Changing a nanobody against an archaeal CN hydrolase

The target is a CN hydrolase domain-containing protein from Candidatus Bathyarchaeota archaeon, possibly a single domain of it.

Target sequence: MKVAVLQFSPLFGQTEANLTKVEDYILKEIFDLIVLPELFTTGYLFTSQKEVKSLAEKIPEGFTTKELSRIARKKDAFIVAGLAEREGENFYNSAILVGPEGFIGRYRKVHLFNEEKFWFTPGNLEFPVFNIEIAS

Starting nanobody, numbered sequentially along the chain: QVKLQESGGGLVQPGESLTLSCAVSVRIGEILINGWYRQAPGKQREMVASINFQGETDYLDSVKGRFTVSRDNTKNTVKLQMNSLKPEDTAIYYCNAAIYRGSDLRKYWGQGTQVTVSS

In silico complex, binder last:
Amino acid sequence: MKVAVLQFSPLFGQTEANLTKVEDYILKEIFDLIVLPELFTTGYLFTSQKEVKSLAEKIPEGFTTKELSRIARKKDAFIVAGLAEREGENFYNSAILVGPEGFIGRYRKVHLFNEEKFWFTPGNLEFPVFNIEIAS
Amino acid sequence: QVKLQESGGGLVQPGESLTLSCAVSVRIGEILINGWYRQAPGKQREMVASINFQGETDYLDSVKGRFTVSRDNTKNTVKLQMNSLKPEDTAIYYCNAAIYRGSDLRKYWGQGTQVTVSS
């Protein structure tokens, strides 16, 4: 299995622009699995709860999960990606796994640090792949 | 060795139903997501349905409402119920599985089963 790790600086709050940039990179490279940055659709420079509420997405129903699933199908590859998740009034620093067949699963960051504690709830789910690959 | 084996294909009349089965040689709990694909002669293979390990499903728009994907944990199989079949559904149907084992994530494919809906 060939694994790629994408490094880029997301434009804060610019979900569509960040996704377009990610798709452009993905189409240029050869891999079986790509890992995208934590919170890649928004960045992590939140300054208020209002920003978190406006930018966080439902999973798997949200725009980012659907777009990454489309890209994964087009590329015939797996994608691990981080995004701000909303579930009711709870917000998580989450990672998802998608593949050519669609959404596979999510992980919610358990050990939050610093400013993350102001915006996010500690995760309550486990997915062994994410615990090994994301928590580093 | 991971092996996938499709069954349940055949010749049917328009409007009839078929159930495809995909027998999987590993426990279903090791499977992250299953897909059903089809390929008609001279056409590209397309996904028609998927089900992930949590039971969440997705469907091609043209089969939505007619096809249902499910798991049978007792028989270690993934099924595709195909109702209201049309001549356009004629194809070889393939199952696959994405399996995570030993820190490796791989896709495995069955050999396919023919579904023919008479015109």

Nothing here is measured: all structures and binding effects come from a computational model.

What does L32→G/N52→D/F53→M/E56→Q do to the starting nanobody, the first parent sequence?

Prediction: The variant is predicted to bind far more weakly, with no reliable placement on the target. In the parent sequence, L32 (CDR1) and F53 (CDR2) lie against target I104, while CDR2's N52 hydrogen-bonds to the backbone of target F103 and E56 rests on that residue. Glycine removes a hydrophobic side chain and aspartate cannot donate a side-chain hydrogen bond, so either could contribute.

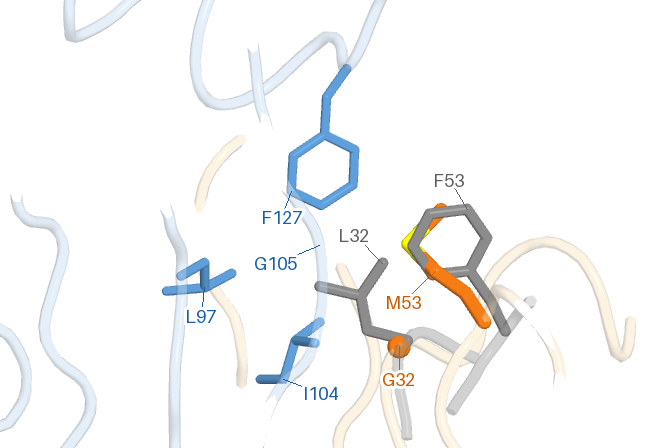
F53→M and L32→G overlaid on the parent pose near target L97, I104 and F127, with old side chains gray, new ones orange and target residues blue. Dashes in these pictures mark polar contacts in a single prediction; the text follows the consensus of the predictions, so the two can differ.

How does F53→W/E56→P/N96→D/S103→A fare?

Prediction: It is predicted to be severely damaging, and its position on the target becomes uncertain. In CDR3, N96 hydrogen-bonds to target E101 before the change, and S103 only grazes target M1. Aspartate would put two negative charges together, while proline could distort CDR2.

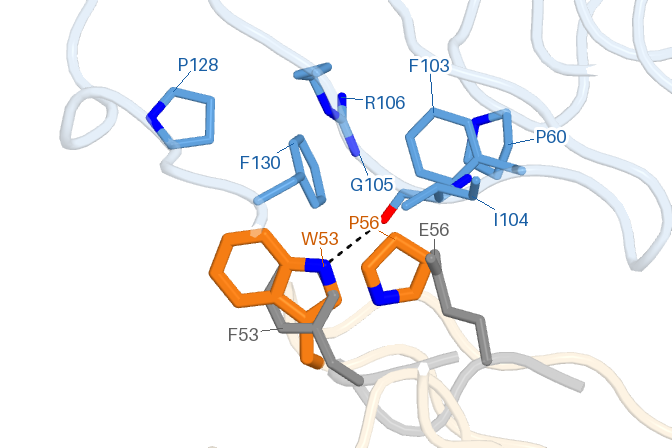
F53→W and E56→P beside target P60, F103, I104 and P128.

What follows from I33→E/D58→Q/Y100→K/L105→I?

Prediction: Much weaker binding is expected, without a settled pose. The parent's I33, in CDR1, sits against target E101, G102 and I104, where glutamate would bring charge to a hydrophobic contact beside another acid. Its L105, in CDR3, meets target F78, whereas D58 and Y100 merely brush target R73 and I132, respectively.

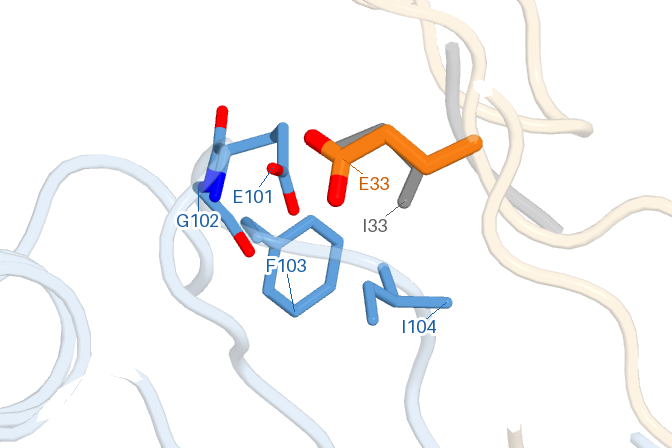
I33→E overlaid on the parent pose at target E101, G102 and I104.

Can the interface accommodate I33→H/S50→K/N52→W/Y100→L?

Prediction: The variant is predicted to bind far more weakly and cannot be placed with confidence. The parent's S50, in CDR2, hydrogen-bonds to the backbone of target E101. Lysine might seem to suit that acid, but it and the new rings at 33 and 52 probably crowd a close fit along the target's main chain.

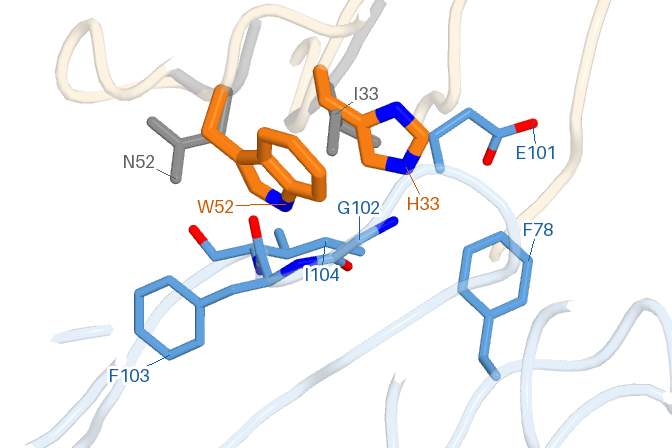
I33→H and N52→W superimposed on the parent pose by target E101, F103 and I104.

What is the effect of I33→V/N52→V/E56→W/S103→V?

Prediction: These changes are predicted to be highly damaging, leaving no dependable complex. Valine at 52 cannot make asparagine's hydrogen bond to the target backbone, and valine at 33 offers less surface to target I104. The tryptophan's own effect cannot be separated out.

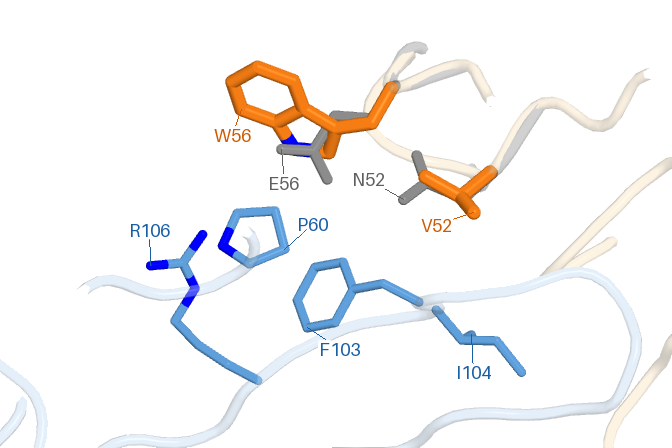
E56→W and N52→V overlaid on the parent pose near target P60, F103 and I104.

How does Q54→D/E56→F/I99→L/Y100→W compare?

Prediction: It is predicted to bind more tightly and becomes the parent sequence. F56 keeps the contact with target F103 and adds target P60, both suited to a nonpolar ring. In CDR3, W100 replaces a marginal contact with a hydrogen bond to the backbone of target V129 and packing against target N131. These two changes probably supply the gain, since positions 54 and 99 make no lasting contact before or after. Binder M47 loses touch with target E101, and binder F53 with target I104.

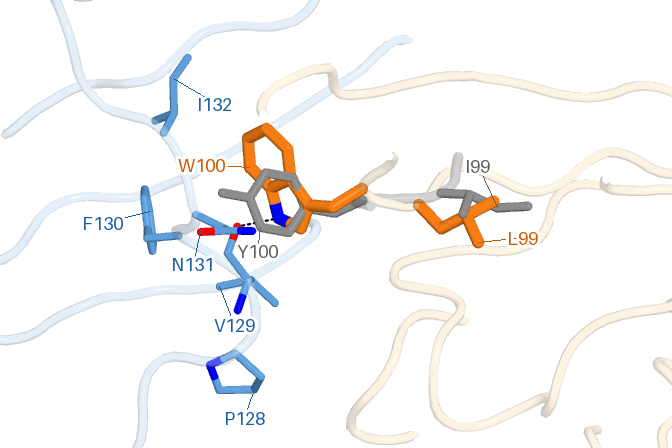
Y100→W and I99→L near target V129, N131 and I132.

What happens with N52→L/F53→P?

Prediction: Predicted binding falls steeply, and no clear pose emerges. In this parent sequence, N52 lies against target I104 and hydrogen-bonds to its backbone, while F53 meets target P128. Leucine is similar in size to asparagine but cannot make that bond, and proline removes the aromatic ring.

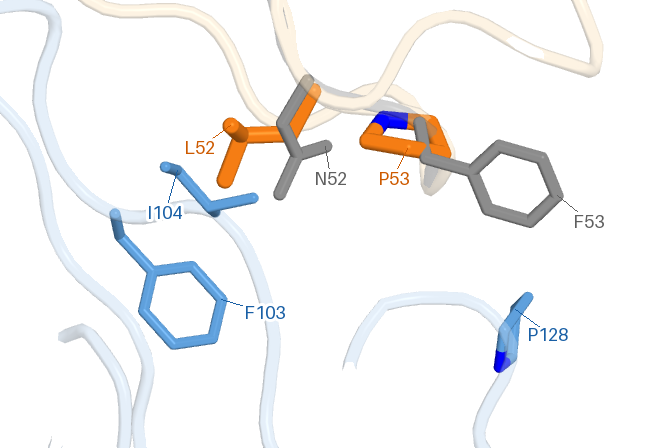
N52→L and F53→P overlaid on the parent pose by target F103, I104 and P128.

What does D58→Y/N96→T/G102→R/L105→P do?

Prediction: It is predicted to be very damaging, with the nanobody's placement unresolved. The parent's L105 covers target F78 and L97, a hydrophobic patch that proline would probably fill poorly. Threonine at 96 may be too short to reach target E101. The binder's G102 has no steady contact to lose.

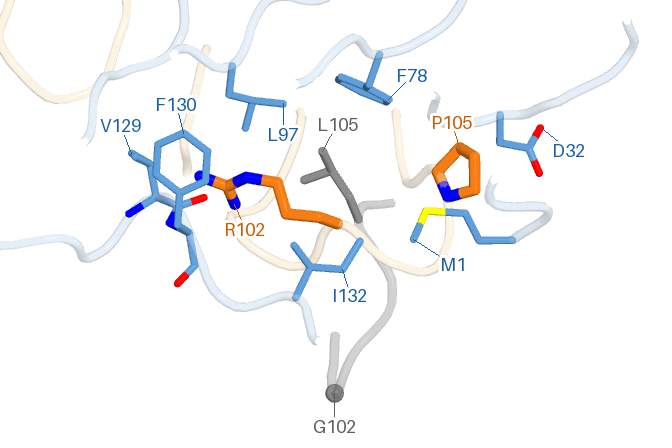
G102→R and L105→P superimposed on the parent pose near target M1, F78 and L97.

How does the model respond to W100→Y/L105→Y?

Prediction: The variant is expected to bind much more weakly and has no trustworthy pose. Restoring Y100 removes the indole that bonds to the backbone of target V129. Yet the starting nanobody docks with Y100, which suggests that Y105 adds trouble, perhaps by being too bulky for target F78 and L97.

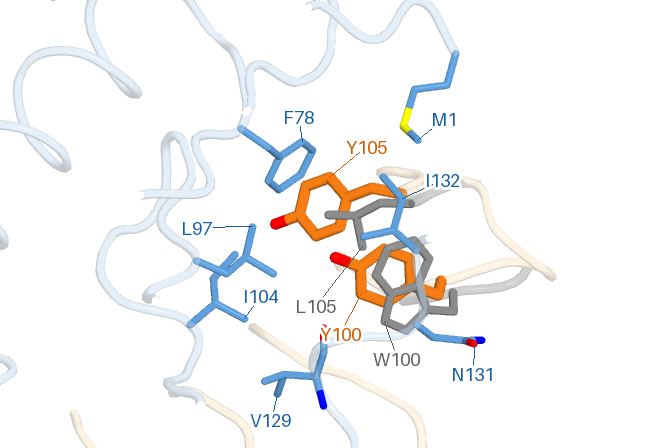
W100→Y and L105→Y overlaid on the parent pose by target F78, L97, V129 and N131.

What comes of L32→M/D58→G/S103→T/L105→I?

Prediction: This variant is predicted to bind more weakly. M32 preserves the contact with target I104, but G58 gives up a faint one with target R73, and T103 only skims target M1 and E133. I105 keeps target F78 and trades L97 for M1, so leucine's shape may fit this patch better. Binder M47 regains target E101, without rescuing the variant.

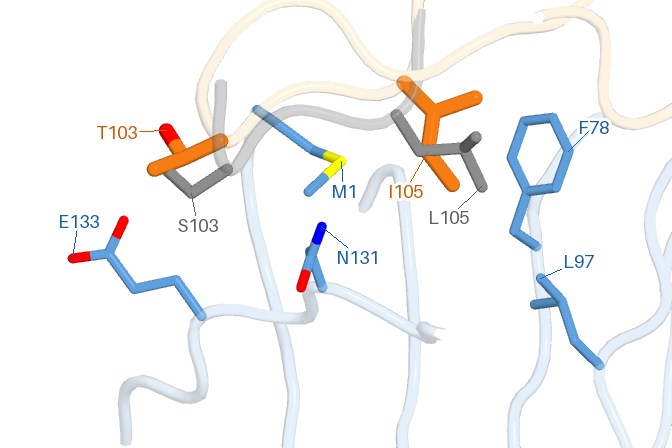
L105→I and S103→T near target M1, F78, L97 and E133.

What does I33→V/G35→L do in CDR1?

Prediction: The pair is predicted to be severely damaging, and the model cannot settle on a complex. Valine trims a side chain that meets target E101 and I104. The parent's G35 sits just within reach of target E101, so leucine may occupy space that the glutamate needs.

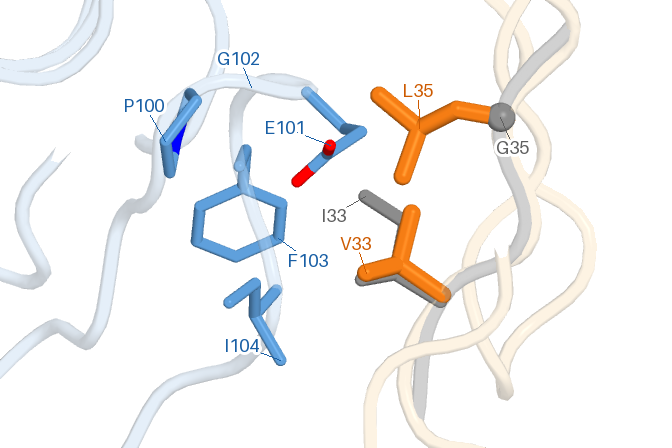
I33→V and G35→L overlaid on the parent pose at target E101, G102 and I104.

What about I31→V/K107→R?

Prediction: The pair is predicted to be advantageous and is carried forward as the parent sequence. In CDR3, R107 retains lysine's salt bridges to target D76 and E101 and also presses against target F78 and P100. Its broad, flat charged group is the likely benefit, as position 31 stays clear of the target. Elsewhere, binder I33 regains target G102 and binder D58 forms a salt bridge with target R73.

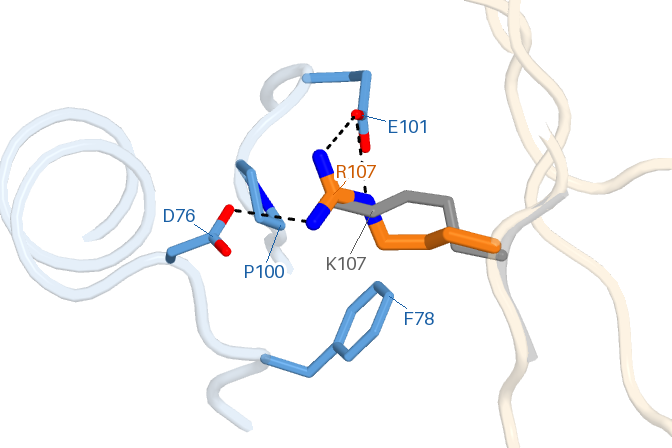
K107→R among target D76, F78, P100 and E101.

How does F56→I/N96→Y/W100→H/L105→Q fare?

Prediction: Binding is predicted to be far weaker, with no credible pose. Smaller side chains replace the rings facing target P60, F103 and N131, and a polar glutamine faces target M1, F78 and L97. Tyrosine at 96 may also crowd target E101, so no single cause stands out.

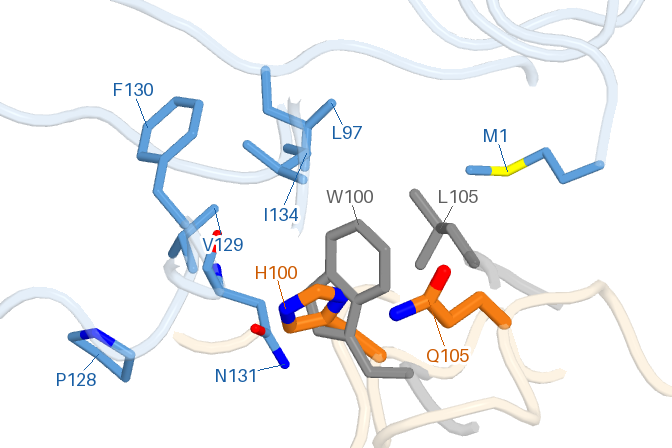
W100→H and L105→Q overlaid on the parent pose near target M1, L97, V129 and N131.

What is the result of L32→Y/I33→V/F56→Y/L105→E?

Prediction: A large loss of affinity is predicted, and the docking becomes unreliable. Glutamate at 105 would put a charge on the hydrophobic patch around target F78, while the changes at 32 and 33 reshape the contact with target I104. Whether Y56 alone would suit target P60 and F103 remains unknown.

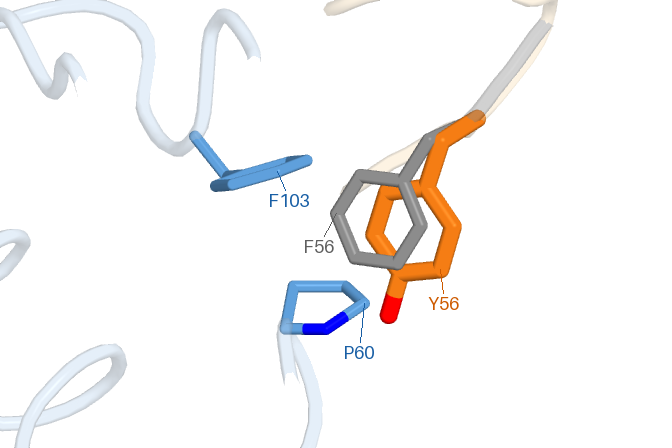
F56→Y superimposed on the parent pose beside target P60 and F103.

Does G35→A/N52→D alter binding?

Prediction: It is predicted to bind much more weakly, and no firm pose is found. Aspartate keeps asparagine's shape but lacks its amide hydrogen, probably costing the bond to the backbone of target I104. Even alanine's methyl group may crowd target E101.

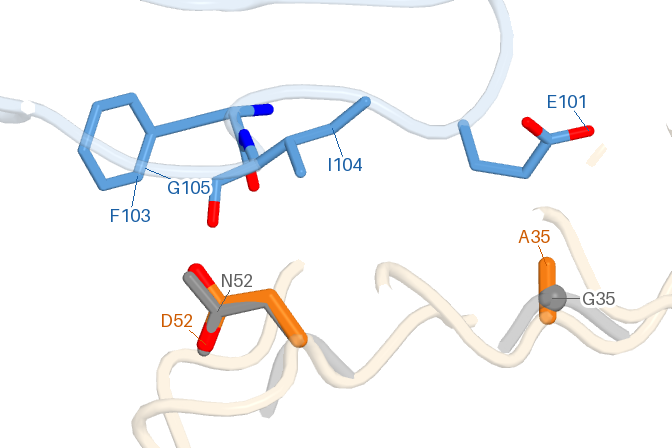
N52→D and G35→A overlaid on the parent pose by target E101, F103 and I104.

What does N96→D/S103→G do?

Prediction: The pair is predicted to be damaging. D96 still touches target E101, but like charges now sit together in place of a hydrogen bond, and framework residue Y37 loses its own bond to that glutamate. This probably matters more than G103 losing a glancing contact with target M1. Binder M47 picks up target R73.

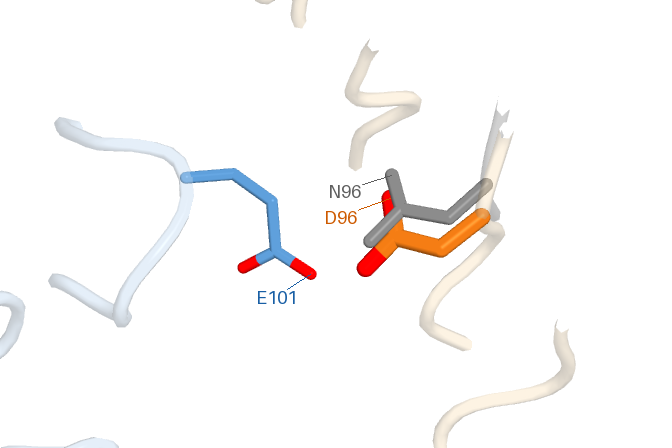
N96→D next to target E101.

How does F56→E/R107→Q compare?

Prediction: The variant is predicted to bind far more weakly, with its placement in doubt. Neutral glutamine cannot form salt bridges with target D76 and E101, and glutamate removes the ring against target P60 and F103. Since the starting nanobody docks with E56, the lost positive charge is the stronger suspect.

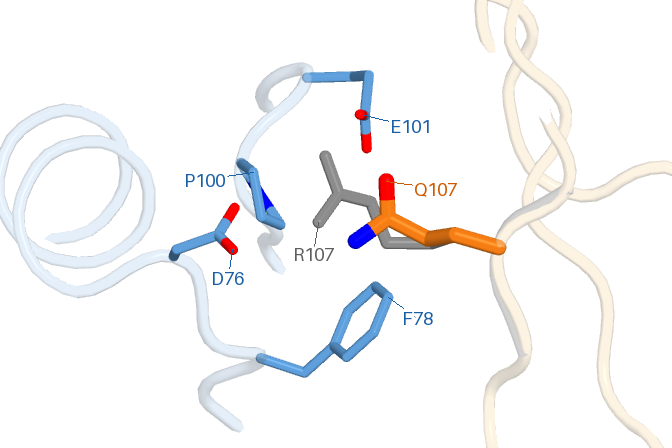
R107→Q overlaid on the parent pose among target D76, F78, P100 and E101.

What happens with N52→F/S103→K?

Prediction: These changes are predicted to be highly damaging, yielding no convincing complex. The parent's S103 hardly reaches target M1, whereas phenylalanine at 52 adds bulk and removes the bond to the backbone of target I104. Every variant replacing N52 fares this badly, though each carries other changes too.

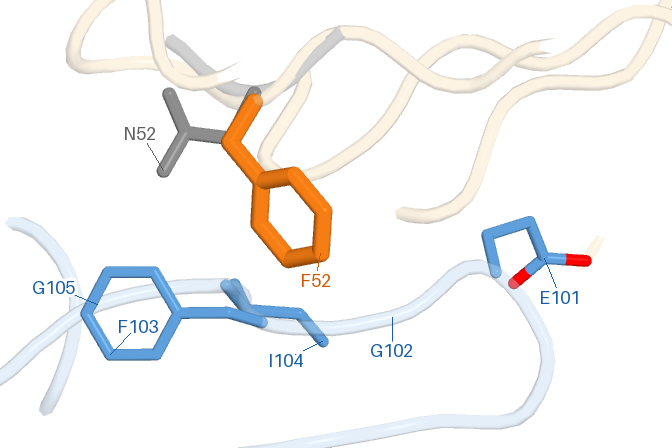
N52→F superimposed on the parent pose near target F103, I104 and G105.

The best design overall carries I31→V/Q54→D/E56→F/I99→L/Y100→W/K107→R. It has a confidently modelled interface and is predicted to bind far more tightly than the starting nanobody.

Final sequence: QVKLQESGGGLVQPGESLTLSCAVSVRIGEVLINGWYRQAPGKQREMVASINFDGFTDYLDSVKGRFTVSRDNTKNTVKLQMNSLKPEDTAIYYCNAALWRGSDLRRYWGQGTQVTVSS

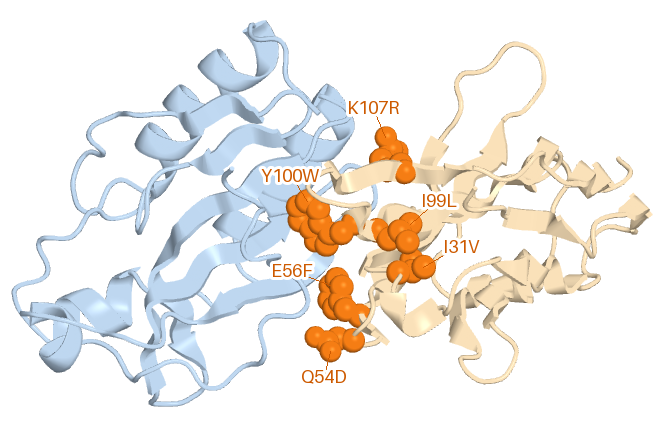
The whole final complex, with the target pale blue, the binder pale orange and side chains that differ from the start as orange spheres.

The predictions favor a binder that surrounds the target's loop residue E101 with hydrogen-bond donors at Y37, S50 and N96, plus a positive charge at 107, preferably arginine, that also reaches target D76. At the target's strand residues, they favor L32 and I33 against I104, N52 bonding to the backbone, and L105 over F78 and L97. Phenylalanine at 56 suits target P60 and F103, tryptophan at 100 suits target V129 and N131, and D58 pairs with target R73. Because changes always come in groups, these individual preferences are inferences. The predictions argue against acids near target E101, added bulk at binder position 35, a neutral residue at 107, and replacing the binder's I33, N52 or L105, even with similar side chains.